# Antibody Fv designs against an Actinomycetes ester cyclase

The target is an ester cyclase from Actinomycetes: MGDPGGPKHGIPAALEFYRQLCKDFRAEKEERTHTYYSEDAVTIENAMTGTVPNSFMGLPGNGRRISFRILHVFEFRDGRISRENVWLDGASIVAQLTAPAQAG

The starting Fv, numbered sequentially along each chain: VH: EVKLVESGGGLVKPGGSLKLSCAASGFTFSDYLMSWVRQTPEKRLEWVVSITPDGGTLYLDSVKGRFTVSRDNARNILYLQMTSLRSEDTAMYFCARPKFDPDQGVVFMDVWGAGTSVTVSS VL: DVLMTQTPLSLPVSLGDQASISCRSSQTVQYGNDYIKLDWFLQKPGQSPKLLIYKASIRASGVPDRFSGSGSGTDFTLKISRVEAEDLGVYYCFQSLHLPHTFGGGTKLEIK

Predicted starting complex, target first:
């Protein structure tokens, strides 16, 4: 019968995160660098590389290429995702998007 | 001590031009993204434009094409060239410097100047 | 544009009262779990705005601990546990995740 289950707690926020990321960031490479399993959760670390044509996280992109890590935590209940949390390496992203122009 | 001092405001007729300046001191200006923010007579605050150290810019759509932000990193001056001014551009104009935070990266408007007044009227 | 709706528009208090100001955004101002681009400013009469709270809940340097911020996603609250005379002025919330960056309309904290 039917759909095995729709979004749970935290999933609407995670879907919004993915929508924002796809709008702003043009991924060129995505590498899963670590995966950790616990009884009711999985934690995934990805290394992302791509360009920011317009803006990202409220900052001017100016076509810059950046690399950063994303940490995803998926929690499960009854075999379905019940919660998803996402963290970005914000300080690194800001540093890459706001760095001064190189002299030469 | 961080200081931001705006100047160049005044009274101008619609369609006119003004160039605002913001003199910065007390920090390494060339490392910082800078912003212009305005406050209308109704006390509404509006972000206008931000500029990165390397010249990347983001503008409020209603000023795009009419306002040009620039910076002189050697002299520590932020500029706003305004053209085709309209009555709705009447406001107090502030320059603002961000703070950098280990967790959030940038907090856009940590230090504000005292502002310079622009009035666009017939 | 992301609309930032503050309530109330005017908040009359007696000194020593608790005060609570709401800010609601038309879209989330949070990127993932930890990148929250919601700031609070206080503009005292005749002064420029000053940063009060950033990341929804972190007090800027020099801000007394009677100020606290909370919330996530689209709903945010600023609380003052005991209002003092120096706290009077207009409070603005601000989002910097979406372009254009937008402010709330302001909440005037004033004496009854």
């Amino acid at each position: 019968m039917g759909d095995p289950g729709g979004p749970k707690h935290g999933i609407p926020a995670a879907l919004e995160f993915y929508r924002q990321l796809c709008k702003d960031f043009r991924a060129e490479k995505e590498e899963r660098t670590h995966t950790y399993y616990s009884e009711d959760a999985v934690t995934i670390e990805n290394a992302m590389t791509g360009t920011v044509p317009n803006s990202f996280m409220g900052l001017p992109g100016n076509g810059r290429r950046i690399s950063f890590r994303i940490l995803h935590v998926f929690e499960f209940r009854d075999g379905r995702i019940s919660r998803e949390n996402v963290w970005l390496d914000g300080a690194s992203i800001v540093a890459q998007l706001t760095a001064p122009a190189q002299a030469g | 001590e961080v200081k931001l001092v705006e100047s160049g405001g005044g009274l101008v007729k619609p369609g006119g031009s003004l160039k605002l300046s913001c003199a910065a001191s007390g920090f390494t200006f060339s490392d910082y993204l800078m912003s212009w923010v305005r406050q209308t007579p109704e006390k509404r605050l509006e972000w206008v434009v931000s500029i990165t150290p390397d010249g990347g810019t983001l503008y409020l759509d209603s000023v795009k094409g009419r306002f040009t932000v620039s910076r002189d990193n050697a002299r520590n001056i932020l500029y706003l060239q305004m053209t085709s001014l309209r009555s709705e551009d009447t406001a107090m104009y502030f320059c603002a410097r961000p703070k950098f935070d280990p967790d959030q990266g940038v907090v856009f408007m940590d230090v504000w100047g005292a502002g310079t007044s622009v009035t666009v009227s017939s | 544009d992301v609309l930032m709706t503050q309530t109330p528009l005017s908040l009359p208090v007696s000194l020593g009262d608790q005060a609570s100001i709401s800010c609601r955004s038309s879209q989330t101002v949070q990127y993932g779990n930890d990148y929250i681009k919601l700031d609070w400013f206080l503009q005292k009469p005749g002064q420029s705005p000053k940063l009060l709270i950033y990341k929804a809940s972190i007090r800027a340097s020099g801000v007394p601990d009677r100020f606290s911020g909370s919330g996530s996603g689209t709903d945010f609250t600023l609380k003052i546990s005991r209002v003092e005379a120096e706290d009077l002025g207009v409070y603005y919330c601000f989002q910097s995740l979406h372009l254009p960056h937008t402010f709330g309309g302001g909440t005037k904290l004033e004496i009854k």

All structures here are predicted, and each effect comes from comparing modelled interfaces, not from measurement.

1. Heavy-chain T52->Y / P53->Y is predicted to impair binding severely. In the baseline, these CDR-H2 residues lie against the target, T52 on target P60 and P53 on target T98 and P100. With two tyrosines, the Fv has no reliable placement. The rings may be too large for this close fit, though neither swap is tested alone.

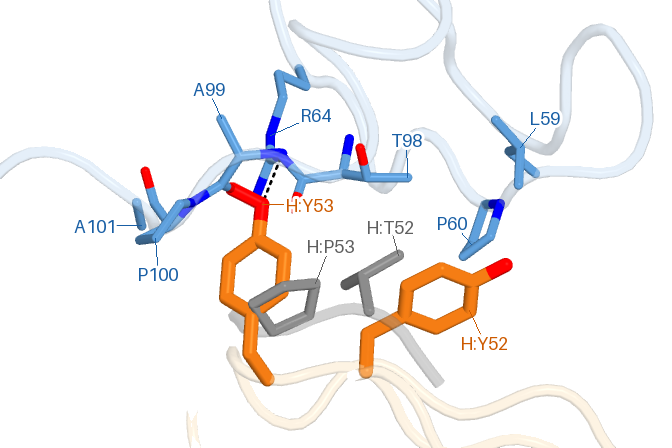
Heavy-chain T52->Y / P53->Y near target P60, T98 and P100, with old side chains gray, new ones orange and target residues blue. Only one of the repeated predictions is pictured each time, with dashes for its possible hydrogen bonds; the text counts only contacts that most of the models share.

2. Heavy-chain D31->V / L58->I with light-chain Y35->K gives a far poorer predicted binder. Before the swaps, heavy-chain D31 only grazes target T98 and P100, while heavy-chain L58 rests on target S55, L59 and P60. Light-chain Y35 lies against target M57 and hydrogen-bonds to its backbone. Altered branching or the lost ring could disturb these contacts, but the new complex is too uncertain to tell.

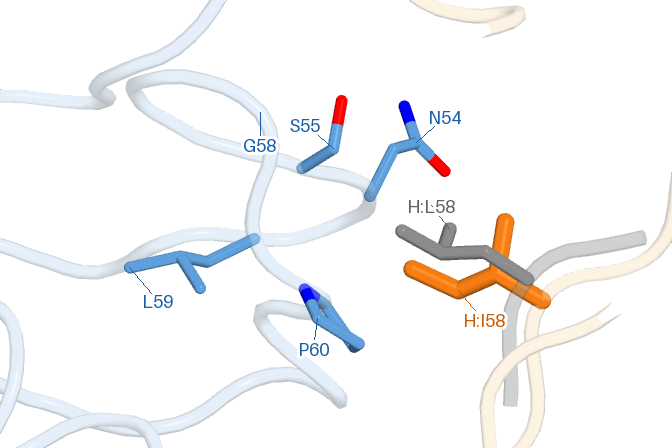
Heavy-chain L58->I, laid onto the baseline pose beside target S55, L59 and P60.

3. With heavy-chain L58->M and light-chain G32->V, predicted affinity is essentially unchanged, and the baseline stays. Methionine keeps the contacts with target L59 and P60 but drops S55. Valine reaches target F17 and L88, where glycine only skimmed F17 and V86. Next door, light-chain N33 loses its contact with target W87 and a hydrogen bond to the target V86 backbone, so gains and losses may cancel.

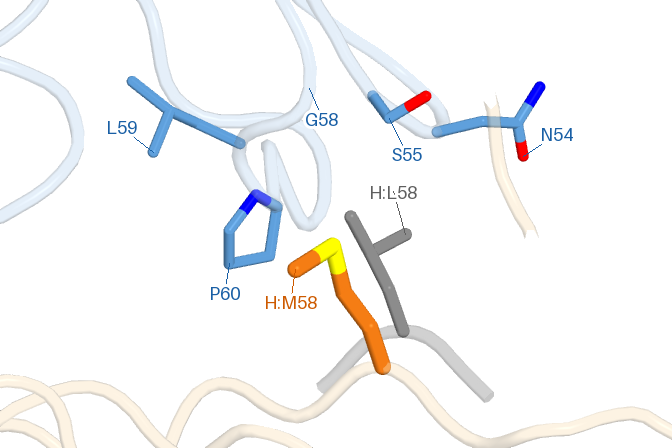
Heavy-chain L58->M beside target N54, S55, G58, L59 and P60.

4. Heavy-chain G56->I / L58->D is predicted to destabilize the complex greatly. The original glycine sits at the edge of target P60 and N62, and the leucine covers target S55, L59 and P60. No dependable arrangement emerges for the candidate. A charge on this largely nonpolar patch is plausibly costly, and isoleucine may also strain a CDR-H2 turn suited to glycine.

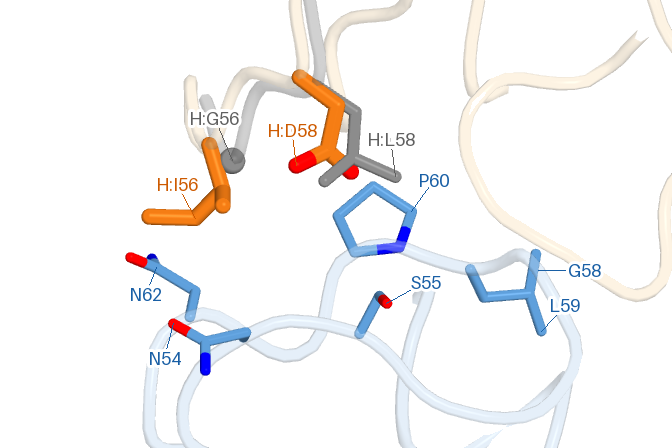
Heavy-chain G56->I / L58->D, laid onto the baseline pose near target S55, L59, P60 and N62.

5. Light-chain Y31->I / L99->F ranks worse than the baseline. Y31, in CDR-L1, nestles among target F17, Q20, F56, M57 and L88 and hydrogen-bonds to the target L21 backbone, whereas light-chain L99 only brushes target S55. The new contacts cannot be assigned with confidence. Isoleucine has neither the broad ring nor the hydroxyl, making it the likelier cause, although the phenylalanine may contribute.

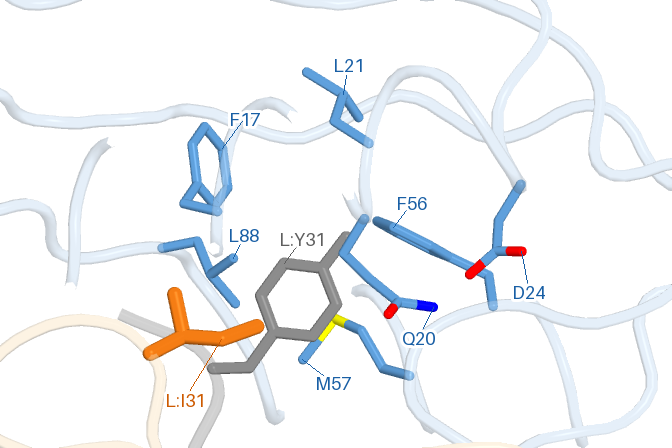
Light-chain Y31->I among target F17, Q20, L21, D24, F56, M57 and L88.

6. For heavy-chain L33->F with light-chain L97->M, predicted affinity is lower. Heavy-chain L33 lies just within reach of target L59, P60 and T98. Light-chain L97 leans on target M57 and shares a backbone hydrogen bond with target G58. The candidate's position on the target is uncertain, so crowding by the bulkier or longer side chain is only a possible explanation.

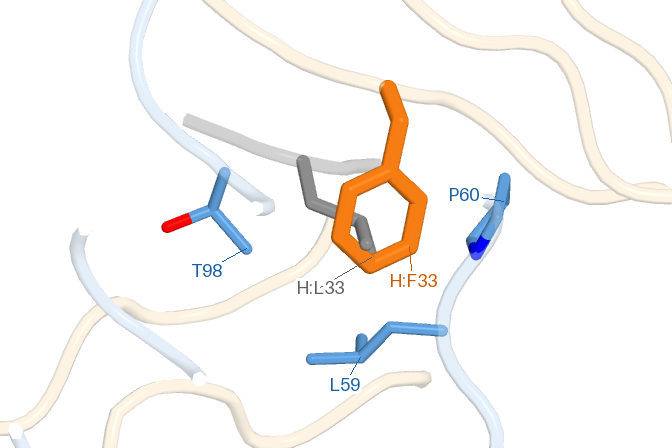
Heavy-chain L33->F near target L59, P60 and T98.

7. Heavy-chain G56->E with light-chain S96->R ranks far worse. Both original residues are small and make only glancing contact, the glycine with target P60 and N62 and the serine with target M57 and G58. The model finds no convincing fit afterward. Long, charged side chains may be hard to accommodate so near this target loop, and loss of the glycine is a feature shared with candidate 4.

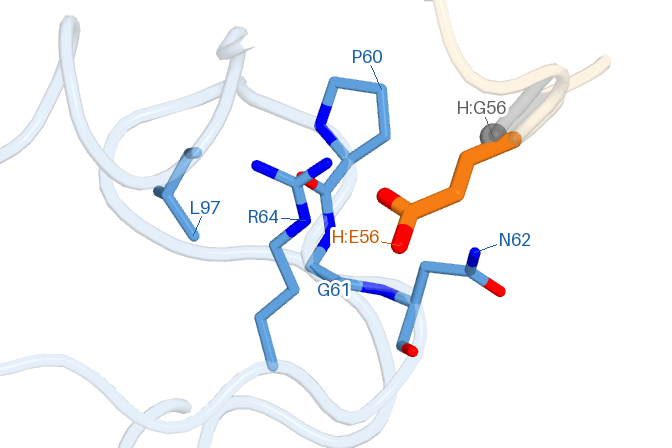
Heavy-chain G56->E, laid onto the baseline pose near target P60, G61, N62 and R64.

8. Heavy-chain F108->G with light-chain L99->R leaves predicted binding about level and is not carried forward. The phenylalanine's contact with target L59 disappears, as does the leucine's faint touch on target S55, and neither replacement engages the target steadily. Heavy-chain L58 also leaves target L59, and light-chain N33 loses a hydrogen bond to the target V86 backbone. The contacts do not explain why these losses are tolerated.

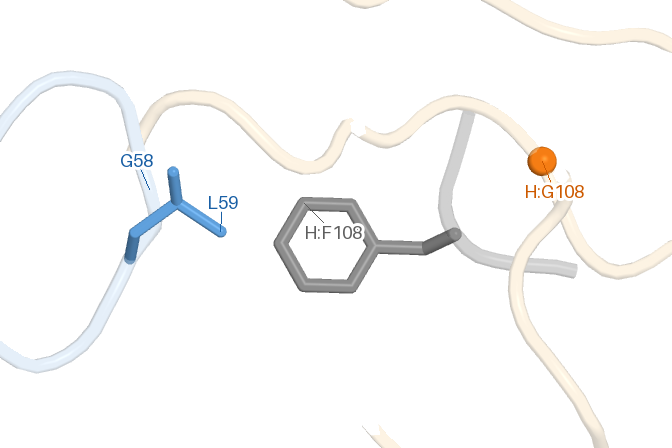
Heavy-chain F108->G beside target G58 and L59.

9. Heavy-chain S30->L / P53->M is a poorer predicted binder. In the baseline, the serine scarcely reaches target P100, while the proline sits against target T98 and P100. The new interface is not reliably defined. As in candidate 1, removing proline may cost CDR-H2 a useful backbone constraint, but the accompanying swap prevents a firm assignment.

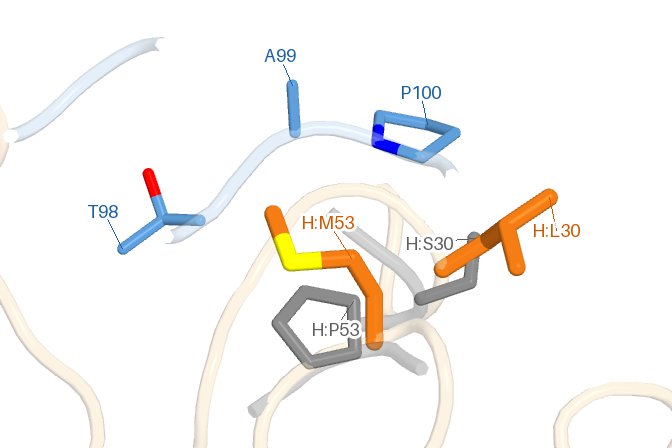
Heavy-chain S30->L / P53->M near target T98, A99 and P100.

10. Heavy-chain P102->E with light-chain I36->Y is predicted to improve binding and becomes the baseline. The proline only grazed target A91, and the isoleucine and both new residues lack steady target contacts, so the effect is probably indirect. Light-chain Y31 gains a hydrogen bond to target D24, heavy-chain D54 meets target P100, and heavy-chain Q104 meets target A91. Light-chain Y35 and L97 lose their hydrogen bonds to the backbone of target M57 and G58, respectively.

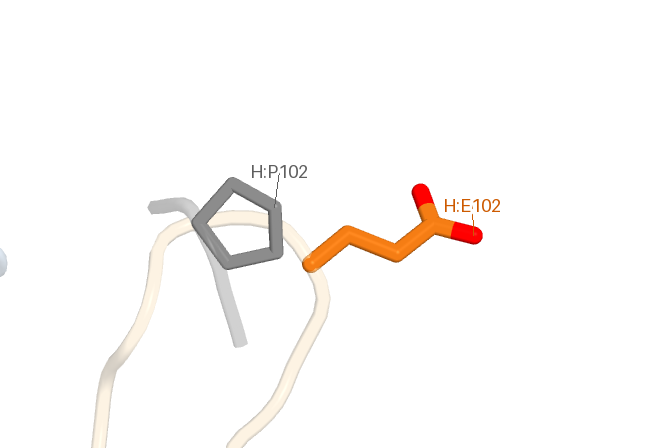
Heavy-chain P102->E, with no target residue close enough to be drawn.

11. Heavy-chain S50->D / D54->L / D103->I ranks about even with the new baseline and is not kept. Leucine retains the contacts with target P100 and A101 but cannot form aspartate's salt bridge to target R64. The new D50 edges up to target G58 and P60, while position 103 gives up a faint touch on target A91. Heavy-chain F100 gains target A91 and A95, perhaps compensating for the salt bridge, though heavy-chain Q104 loses target A91 and heavy-chain V106 and F108 lose target L59.

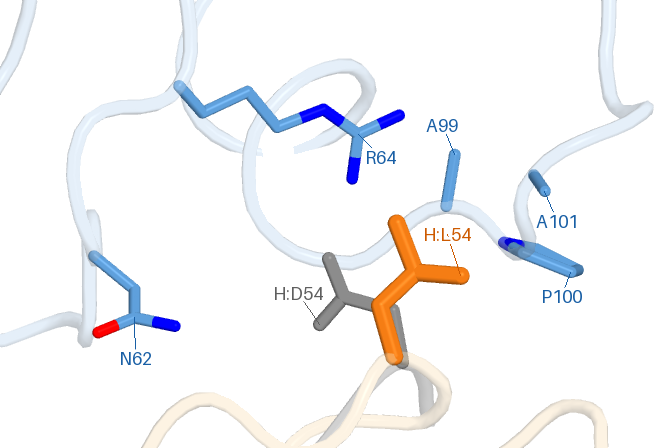
Heavy-chain D54->L near target N62, R64, P100 and A101.

12. With heavy-chain S50->R / P53->M and light-chain Y35->S, predicted affinity is much lower. In the baseline, heavy-chain S50 has no steady target contact, the proline meets target T98, and the tyrosine meets target M57. The candidate has no trustworthy pose. Its drop is larger than that of candidate 9, which also carries this methionine, so the bulky arginine or lost ring may add a penalty, although the baselines differ.

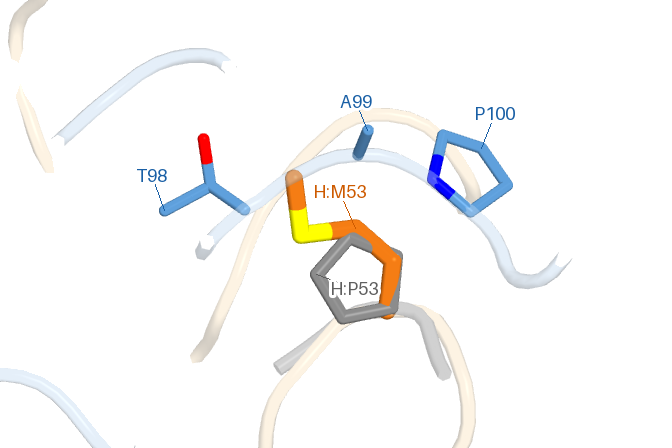
Heavy-chain P53->M, laid onto the baseline pose beside target T98, A99 and P100.

13. Heavy-chain T52->Q / P53->L is predicted to destabilize the complex. Glutamine keeps threonine's contact with target P60, adds target T98, and hydrogen-bonds to the backbone of target P60 and L97. Leucine extends proline's reach from target T98 to A99 and P100. Meanwhile, heavy-chain D54 loses target P100 and heavy-chain Q104 loses target A91. The richer local contacts do not account for the decline, which may reflect those losses or a less constrained loop.

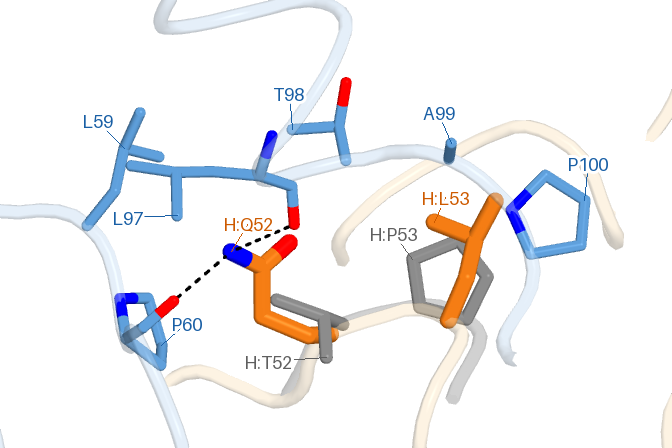
Heavy-chain T52->Q / P53->L near target P60, L97, T98, A99 and P100.

14. Heavy-chain L33->G / P53->M is predicted to impair binding sharply. The leucine originally borders target L59 and P60, and the proline rests on target T98. Where the altered Fv sits is unclear. Glycine could leave a cavity or loosen CDR-H1, compounding any cost of removing proline from the neighbouring loop.

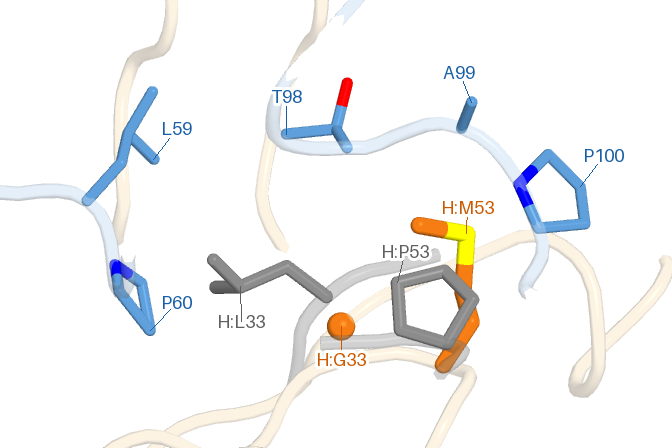
Heavy-chain L33->G / P53->M near target L59, P60, T98 and P100.

15. Heavy-chain P98->Y with light-chain Q30->S is a better predicted binder, and both swaps join the baseline. Heavy-chain position 98 has no steady target contact before or after. The glutamine only skimmed target Q20, whereas the serine hydrogen-bonds to it through its own backbone, suggesting that a smaller side chain lets CDR-L1 settle differently. Light-chain K37 gains a hydrogen bond to the target M57 backbone, and heavy-chain L58 and F100 pick up target N54 and A95, respectively. These gains may outweigh the contacts lost between heavy-chain D54, Q104 and V106 and target P100, A91 and L59.

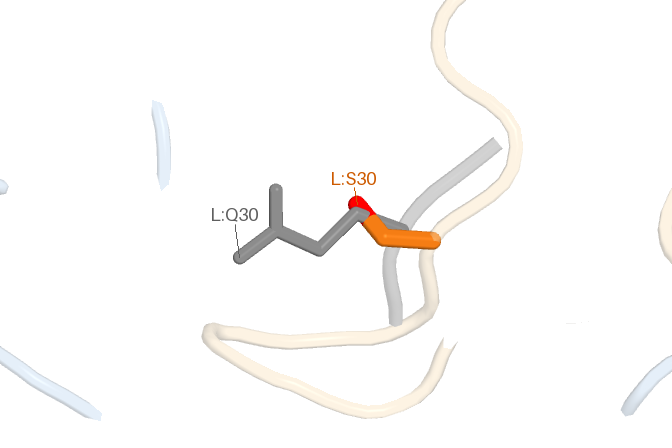
Light-chain Q30->S, with no target residue close enough to be drawn.

16. Light-chain V29->L / D34->V / K37->F is predicted to stabilize the complex and is carried forward. Phenylalanine lies against target M57, replacing lysine's hydrogen bond to that residue's backbone. Valine lightly touches target M57, L88 and G90, where the baseline's aspartate has no steady contact, and position 29 stays out of the interface. Light-chain Y35 leaves target M57, and the intermittent backbone hydrogen bond between light-chain L97 and target G58 is again lost. Trading two charges for nonpolar groups plausibly suits this hydrophobic patch, though no single swap can be credited.

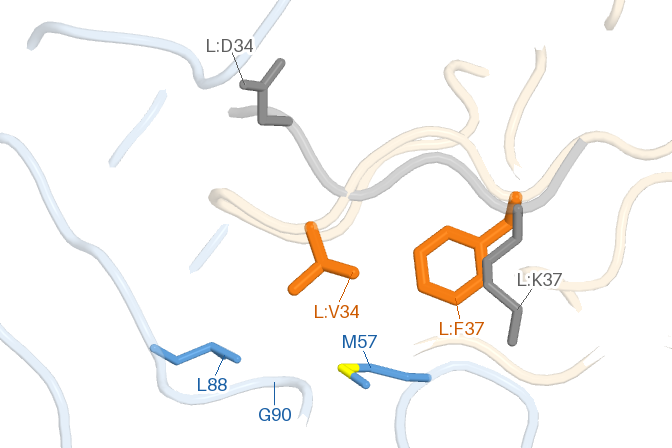
Light-chain D34->V / K37->F near target M57, L88 and G90, with the old binder laid onto the new pose.

The best design overall is candidate 16, which accumulates heavy-chain P98->Y / P102->E and light-chain V29->L / Q30->S / D34->V / I36->Y / K37->F. It is a far better predicted binder than the starting Fv, and its interface is modelled with confidence.

Its sequence is: VH: EVKLVESGGGLVKPGGSLKLSCAASGFTFSDYLMSWVRQTPEKRLEWVVSITPDGGTLYLDSVKGRFTVSRDNARNILYLQMTSLRSEDTAMYFCARYKFDEDQGVVFMDVWGAGTSVTVSS VL: DVLMTQTPLSLPVSLGDQASISCRSSQTLSYGNVYYFLDWFLQKPGQSPKLLIYKASIRASGVPDRFSGSGSGTDFTLKISRVEAEDLGVYYCFQSLHLPHTFGGGTKLEIK

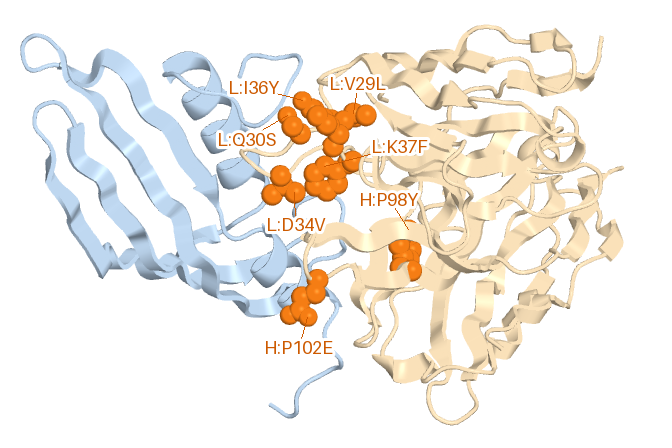
The whole final complex, with the target pale blue, the binder pale orange and the side chains that differ from the start as orange spheres.

On the light-chain side, the predictions favor aromatic and nonpolar side chains around target F17, F56, M57 and L88. Light-chain Y31 is central, placing its ring on that patch while hydrogen-bonding to target D24 and the backbone of target Q20 and L21. Light-chain F37 and L97 both lie against target M57, with the uncharged light-chain V34 nearby. Polar links complete this side: light-chain S30 to target Q20, light-chain N33 to the target L88 backbone, and light-chain H101 to the target G58 backbone.

On the heavy-chain side, they favor keeping CDR-H2 compact, with T52 on target P60, P53 on target T98 and A99, and glycine at 56. Heavy-chain position 58 suits leucine over target L59 and P60, with methionine apparently tolerated. Heavy-chain L33 covers target T98, and heavy-chain F100 covers target V94 and A95. Heavy-chain D54 pairs with target N62 and R64, although its salt bridge appears dispensable in at least one combination.

The predictions disfavor combinations that replace heavy-chain P53, G56 or L33, remove the ring from light-chain Y31 or Y35, or put a charge at heavy-chain 58 or light-chain 96. Because every swap comes with others, these preferences are inferences. Extra contacts alone do not ensure higher predicted affinity: each improvement changes CDR-L1, sometimes alongside a CDR-H3 proline, and leaves CDR-H2 intact.